Substitutions in a minibinder against a HicB family antitoxin

The target was a HicB family antitoxin from a type II toxin-antitoxin system of the Bacteroidota/Chlorobiota group, possibly a single domain of the full protein.

Target sequence: MKKNLRYYLSLNYPIHVERMKDGMYCASISLVRGCKGYATDIAQAVEELQGVKESLFELMMEQGKTIPEPTVHLEIPVREFERLPSRKRLGRFVKTAV

Starting minibinder, 92 residues: SLELNPDAMEEIVGEEGIAAIRRVAREHPEAETAEELIRNPEAREALLQVFSRSFSELRRILKEPGFTRRMRRSIMRAAREQFFQFVREVLN

Structure prediction before any mutation:
């Protein structure tokens, strides 16, 4: 199934917001390099981010670049997982990130 | 770190599950996006039935000795999140 722009824009990318030294806010999607929005308040920075995201994803697709997708992490230590008697059967559903 | 395997979703949900997801969307034409469908209570319940059937093996494995209640809850929550991301892919 081919993934298009609408698909990527529907995904829930984690957003990070930080306050810059000059008092501006930077809202970013760290999973996608350069996907950032800047403004004097948080709401505006996030709004700017959404516009940048749409433009950047469209450009990446035009250039044939892969858009990284968010993954769902488990809060289970790998060490505890490896001790489970059924870990091989779980391998169908779960993987380790390298 | 551990992640749900997104590449396995098509196999886990299967052709019948994908058809069921598409049927739910057809039954709710007022939903213009997958997100609207997922938020619709009736549609969401139907999608959760597809999820339950698709992940029945995982649920059974998690009932075996050695899994804590927190592990089972965490894994099933994550599986459900990944399933809804897959719904967005199917309905794209």
């Amino acid at each position: 199934m081919k993934k298009n722009l609408r698909y990527y824009l529907s995904l829930n990318y984690p957003i990070h917001v930080e306050r810059m030294k000059d008092g501006m806010y930077c809202a970013s999607i760290s999973l996608v390099r350069g996907c950032k929005g800047y403004a004097t308040d948080i709401a505006q920075a996030v709004e700017e981010l959404q516009g940048v995201k749409e433009s950047l994803f469209e450009l990446m697709m035009e250039q044939g670049k892969t858009i990284p997708e968010p993954t769902v992490h488990l809060e289970i230590p790998v060490r505890e997982f490896e001790r489970l008697p059924s870990r091989k059967r779980l391998g169908r559903f779960v993987k380790t990130a390298v | 770190s551990l992640e749900l395997n997104p590449d396995a979703m098509e196999e886990i949900v299967g052709e019948e599950g994908i058809a069921a997801i598409r049927r739910v969307a057809r039954e709710h034409p007022e939903a213009e996006t997958a997100e609207e469908l997922i938020r619709n209570p009736e549609a969401r319940e139907a999608l959760l039935q597809v999820f339950s059937r698709s992940f029945s093996e995982l649920r059974r494995i998690l009932k075996e000795p050695g899994f804590t209640r927190r592990m089972r809850r965490s894994i099933m929550r994550a599986a459900r999140e990944q399933f809804f991301q897959f719904v967005r892919e199917v309905l794209n």

The site took in two target strands, around L74 and V94, their neighboring helices and loops, and the N-terminal region around Y7. The binder's first residues formed a strand that made backbone hydrogen bonds with both target strands. Its fourth helix lay against the target's R89, L90, R92 and F93, while its fifth ran past the target's I76 and V72 toward Y7.

All structures and changes in binding described here were computed, and none was confirmed by measurement. Each trial modified the running best, initially the starting design, and was compared with it.

In trial 1, binding under E89D was predicted to be impaired. The binder's E89, in the fifth helix, had rested against the target's Y7. Aspartate keeps the charge but is one carbon shorter and less suited to a helix, so it may have offered the ring less surface. The variant could not be placed reliably on the target, leaving that explanation untested.

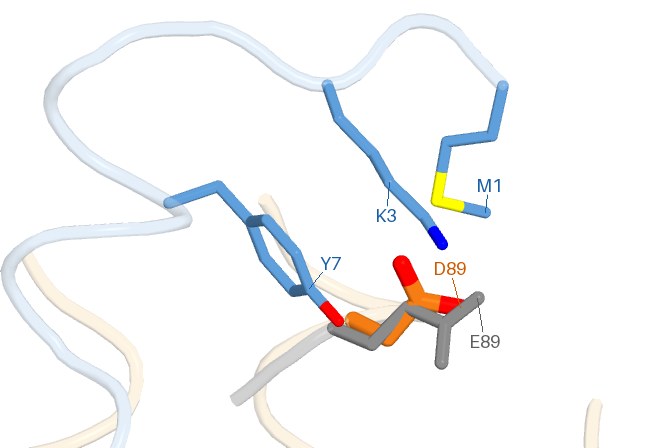
E89D beside the target's M1, K3 and Y7, with the old side chain in gray, the new one in orange and target residues in blue. Here and below, any dashes link polar atoms that lie close in one sampled model; the text counts only contacts that most of the models share.

In trial 2, E3N was a predicted step backward from the running best. From the binder's strand, E3 had hydrogen-bonded to the target's T71 and to the backbone of K95, and lain along H73, K95 and A97. Asparagine is shorter, neutral and a poor strand former, any of which could have mattered. No dependable arrangement of the complex emerged.

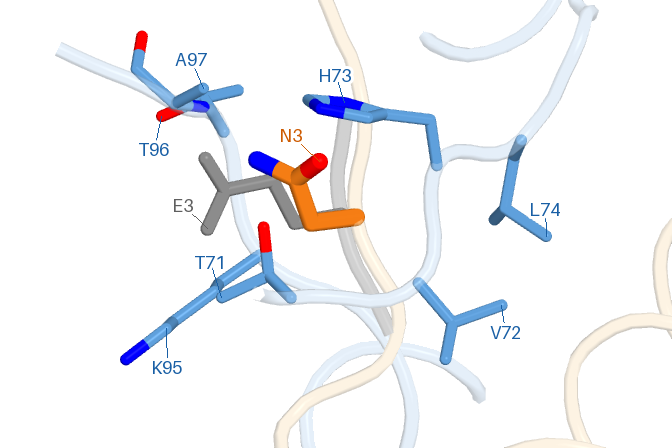
E3N with the target's T71, H73, K95 and A97.

Trial 3 introduced F67Y/Q85E, and the predicted affinity was lowered. The binder's loop residue F67 had nestled against the target's L84, S86 and L90, while Q85 in the fifth helix only grazed the target's Y7, P70 and V72. The pair added a hydroxyl near leucines and a negative charge at the second site. With the binding mode uncertain and neither substitution tried alone, the cost could not be assigned.

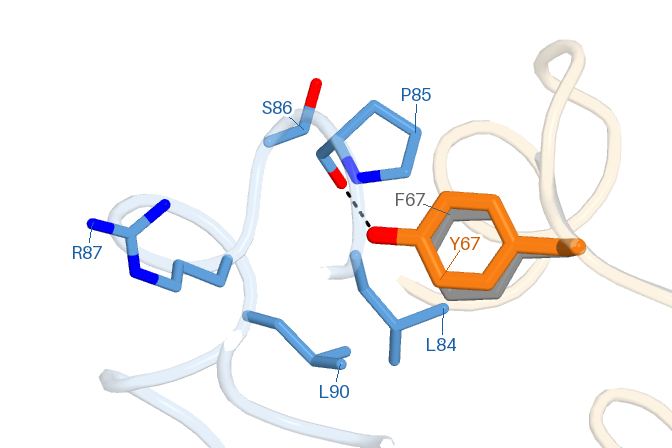
F67Y with the target's L84, S86 and L90.

For R22Y in trial 4, the prediction was unfavorable. The binder's R22, in the second helix, had made no lasting contact with the target, and the aromatic replacement left the complex poorly defined. The contacts did not explain this result.

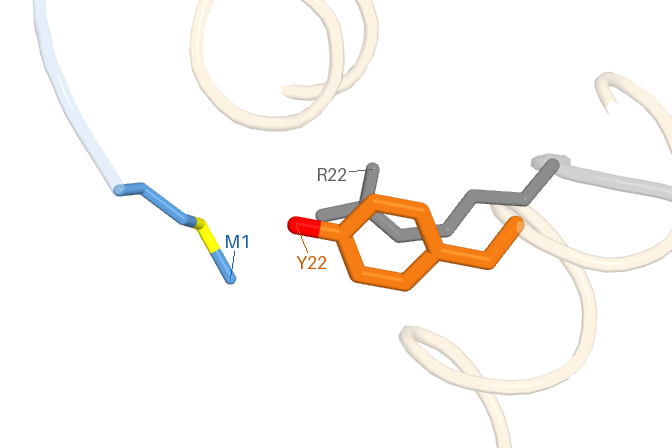
R22Y with the target's M1.

Under N5E, in trial 5, modelled binding was impaired. The binder's N5, just past its strand, had formed a backbone hydrogen bond with the target's F93 and touched K95. A glutamate near a lysine might seem attractive, but the variant found no convincing placement. Asparagine tolerates unusual backbone angles and may have suited this loop better.

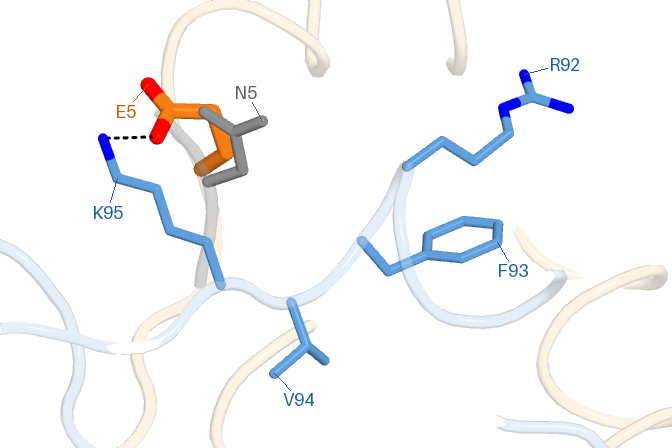
N5E with the target's R92, F93, V94 and K95.

E89N, in trial 6, was computed to be a step back from the running best. It replaced the binder glutamate lying against the target's Y7, and the resulting geometry was unreliable. Since charged aspartate and neutral asparagine had both fared worse, their shared shortness or weak helix preference was a likelier cause than charge alone.

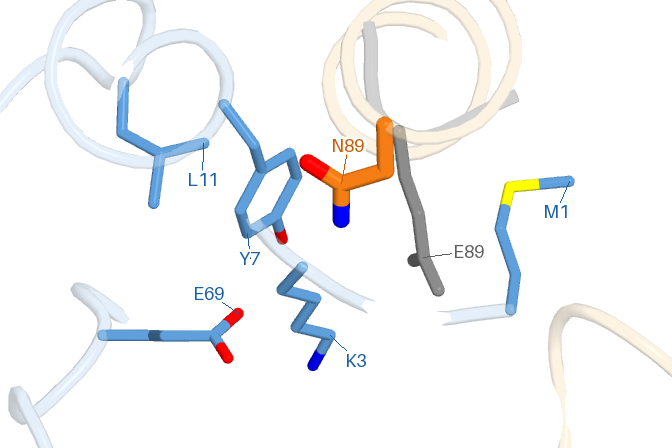
E89N laid onto the earlier design's pose, with the target's M1, K3, Y7, L11 and E69.

Trial 7 made E27D, and the expected affinity was neither appreciably raised nor lowered. Neither acid at this position in the binder's second helix engaged the target consistently, so shortening the side chain apparently cost little. The starting design remained the running best.

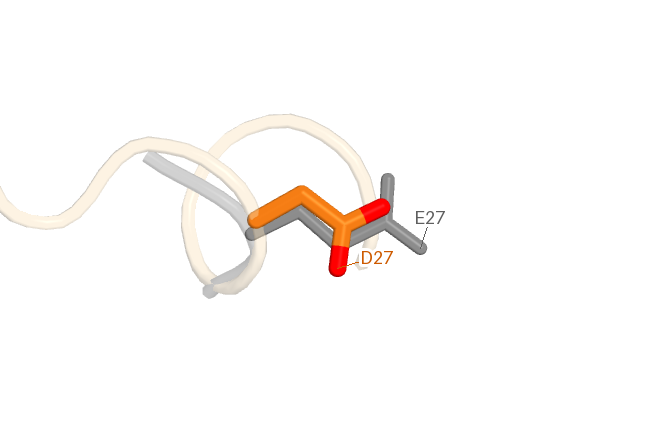
E27D, with no target residue close enough to be drawn.

The prediction for S74E in trial 8 was favorable. The binder's S74, in the fifth helix, had only brushed the target's L74, E75 and I76. Glutamate lay against these residues and hydrogen-bonded to the backbone of the target's E75. Elsewhere, the binder's R77 gained a hydrogen bond to the backbone of the target's H73, and the binder's E3 gained a salt bridge with K95 while losing touch with H73. Reaching the backbone seemingly mattered more than having another acid nearby. S74E was carried forward.

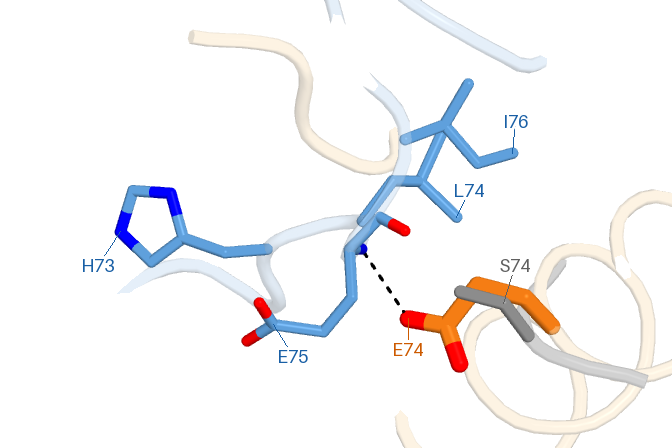
S74E with the target's H73, L74, E75 and I76.

In trial 9, binding under S1H/E89L was predicted to be improved. The binder's S1 had made only a backbone hydrogen bond with the target's A97. Histidine kept it, added another to the A97 backbone, lay against A97 and H73, and hydrogen-bonded to H73. At binder position 89, where glutamate by then touched the target's K3 and Y7, leucine kept those contacts and reached M1, offering a nonpolar surface suited to methionine and an aromatic ring. The binder's E10 also met the target's M1, its E3 regained H73, and its I75 met L74. Both substitutions were kept, though their separate contributions were unknown.

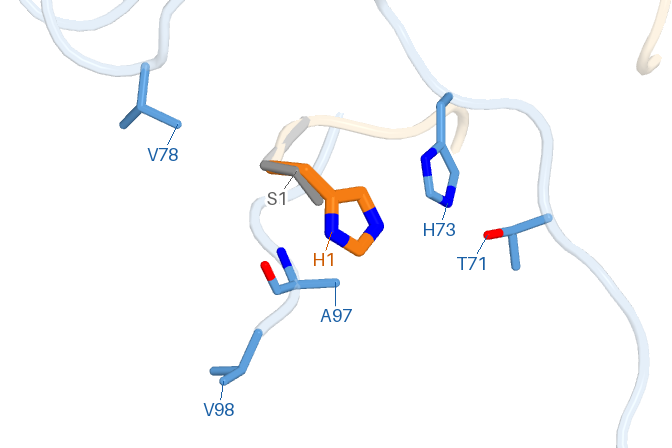
S1H with the target's T71, H73, V78, A97 and V98.

E74A, in trial 10, was a predicted setback relative to the running best. The binder's glutamate had spanned the target's L74 to I76 and bonded to the E75 backbone, whereas alanine merely skimmed L74. The hydrogen bond from the binder's R77 to the target's H73 backbone also vanished. Alanine is an excellent helix former, so the result suggested that glutamate's advantage over serine came from its reach and hydrogen bonding.

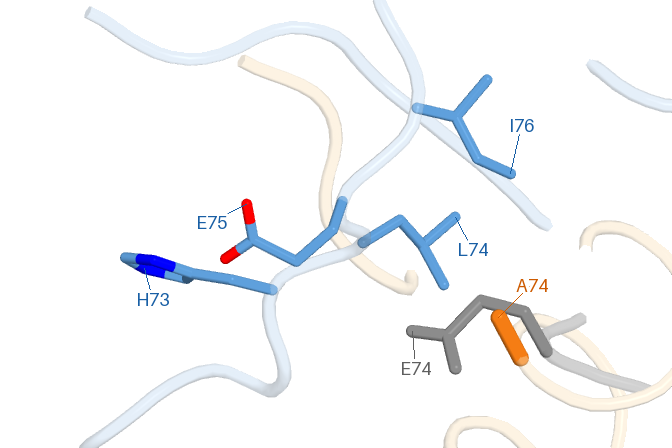
E74A with the target's H73, L74, E75 and I76.

Trial 11 combined E74S/L89Y, and the computed affinity was sharply lowered. Returning to serine removed the binder side chain that had bonded to the target's E75 backbone, while tyrosine put a bulky ring where leucine had fitted against the target's M1, K3 and Y7. No trustworthy complex was obtained. Serine had already been the poorer choice at 74, so the drop could not be attributed to tyrosine alone.

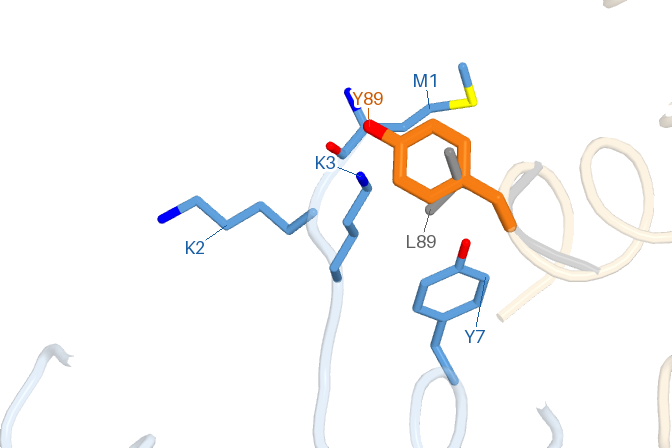
L89Y laid onto the earlier design's pose, with the target's M1, K2, K3 and Y7.

For I75Y in trial 12, the computed effect was unfavorable. The binder's I75, in the fifth helix, had touched the target's L74 and I76. Tyrosine retained both and extended to V94, while the binder's N5 shifted its contact from the target's K95 to F93. The extra reach did not pay, perhaps because it brought a hydroxyl into nonpolar surroundings without a hydrogen-bonding partner.

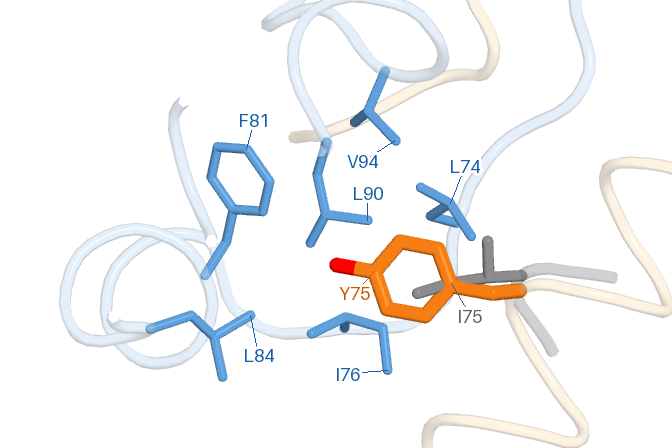
I75Y with the target's L74, I76, F81, L84, L90 and V94.

Under E3K/R77L, in trial 13, binding was expected to be impaired. The binder's E3 had formed a salt bridge with the target's K95 and a hydrogen bond with T71. Lysine preserved the backbone pairing but lost both interactions and set a positive charge beside K95. Leucine at binder position 77 gave up arginine's hydrogen bond to the target's H73 backbone, and the binder's E74 drew away from the target's L74 and E75. New interactions, including a salt bridge from the binder's D7 to K95, evidently did not compensate. Either substitution could have been responsible.

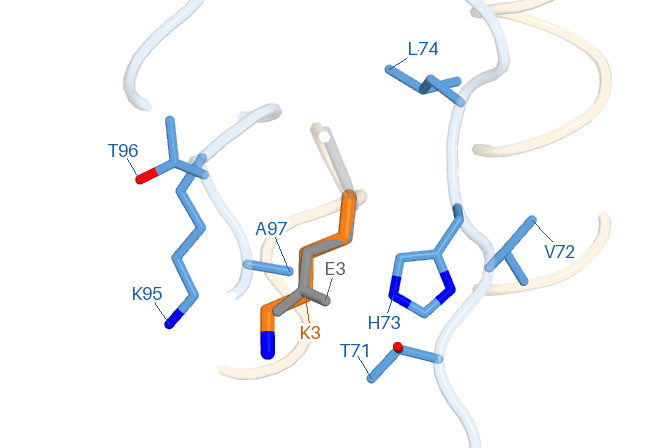
E3K with the target's T71, H73, K95 and A97.

L4M, in trial 14, was a predicted improvement over the running best. In the binder's strand, L4 had hydrogen-bonded backbone to backbone with the target's V72 and leaned on L74. Methionine did the same and added close contact with V72 and F93. Its longer, flexible side chain probably filled the nonpolar space between them better. The binder's L2 also touched the target's T96, and its N92 bonded to the K2 backbone. L4M joined the running best.

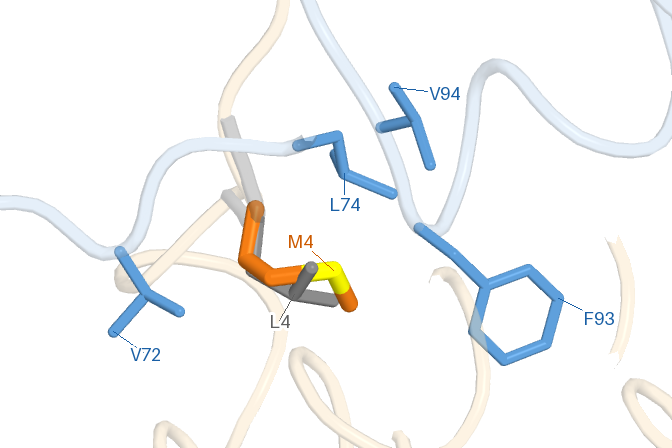
L4M with the target's V72, L74, F93 and V94.

Trial 15 made I75F, and the modelled affinity was raised. Where the binder's isoleucine had reached the target's L74 and I76, phenylalanine also met F81, L90 and V94. The binder's L2 gave up contact with the target's I76, V78 and T96, while its N5 gained V94 and its N92 gained contacts with N4 and R6. The contrast with tyrosine suggested that this hydrophobic pocket welcomed a ring but not a hydroxyl, although tyrosine had been tried before L4M was present. I75F was retained.

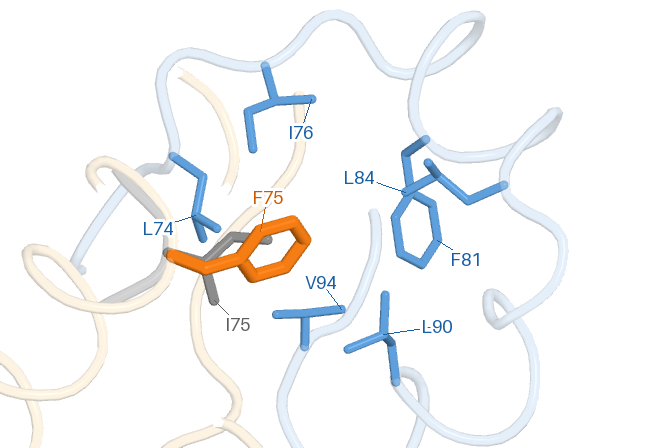
I75F with the target's L74, I76, F81, L84, L90 and V94.

The prediction for E57D/M71W in trial 16 was unfavorable. In the binder's fourth helix, aspartate kept the salt bridge that E57 had made with the target's R92 but lost its contact with F93. In the fifth helix, tryptophan kept M71's contacts with the target's E80 and L84 and added I76. Farther away, the binder's R88 left the target's Y7, and its N92 lost a hydrogen bond to S10. The shorter acid, the bulkier ring or both may have disturbed the fit.

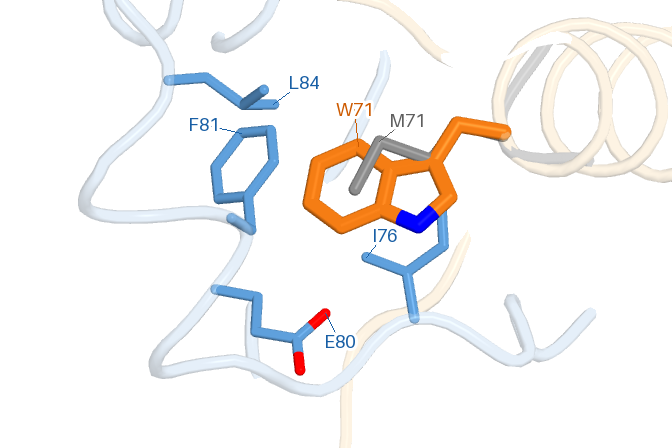
M71W with the target's I76, E80, F81 and L84.

In trial 17, binding under E10W was predicted to be impaired. Both glutamate and tryptophan, in the binder's first helix, touched only the target's M1. The binder's L89 lost its own contact with M1, and its N92 traded contact with the target's R6 for a rearranged set of hydrogen bonds. The large ring may have competed with L89 for the methionine.

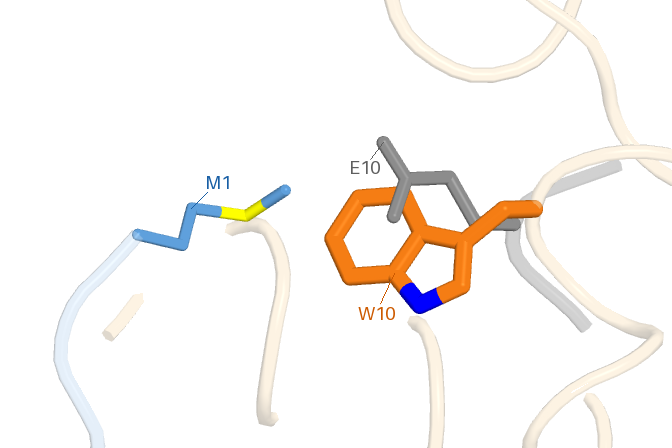
E10W with the target's M1.

The best design overall came from trial 15 and carried S1H/L4M/S74E/I75F/E89L. It was predicted to bind far better than the start, with a confidently modelled interface.

Final sequence: HLEMNPDAMEEIVGEEGIAAIRRVAREHPEAETAEELIRNPEAREALLQVFSRSFSELRRILKEPGFTRRMRREFMRAAREQFFQFVRLVLN

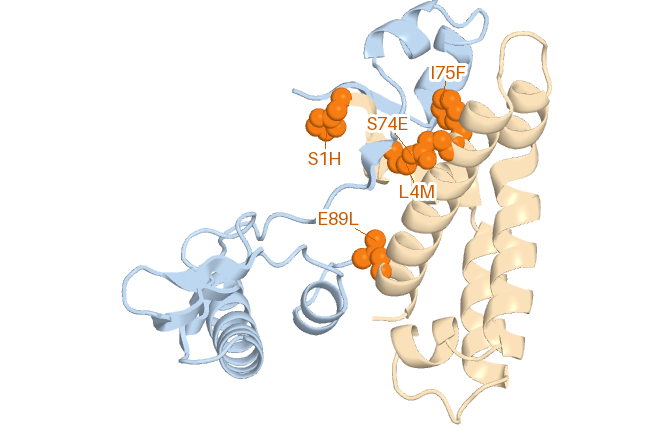
The whole final complex, with the target in pale blue, the binder in pale orange and the side chains that differ from the start as orange spheres.

For this target, the predictions favored a binder strand paired with the backbones of both target strands, backed by well-fitted nonpolar side chains. Methionine suited binder position 4, against the target's V72, L74 and F93, and phenylalanine suited position 75, among L74, I76, F81, L90 and V94. The binder's I12, F55 and L58 around the target's F93, and its I61 and F67 near L90, extended this surface, though none was varied alone.

Around that core, the predictions favored long acids at binder position 3, beside the target's K95, and at 74, within reach of the E75 backbone. Histidine at 1 and leucine at 89 were favored as a pair. The best model also retained the binder's N5 and R77, and salt bridges from its E57 and E64 to the target's R92 and R89.

The predictions argued against shortening the side chain at binder position 3, 74 or 89, a hydroxyl on the ring at 75, glutamate at 5, tryptophan at 10 and tyrosine at 22. A positive charge facing the target's K95 and extra bulk at binder position 71 or 89 were also suspect, although those were tried only alongside other substitutions.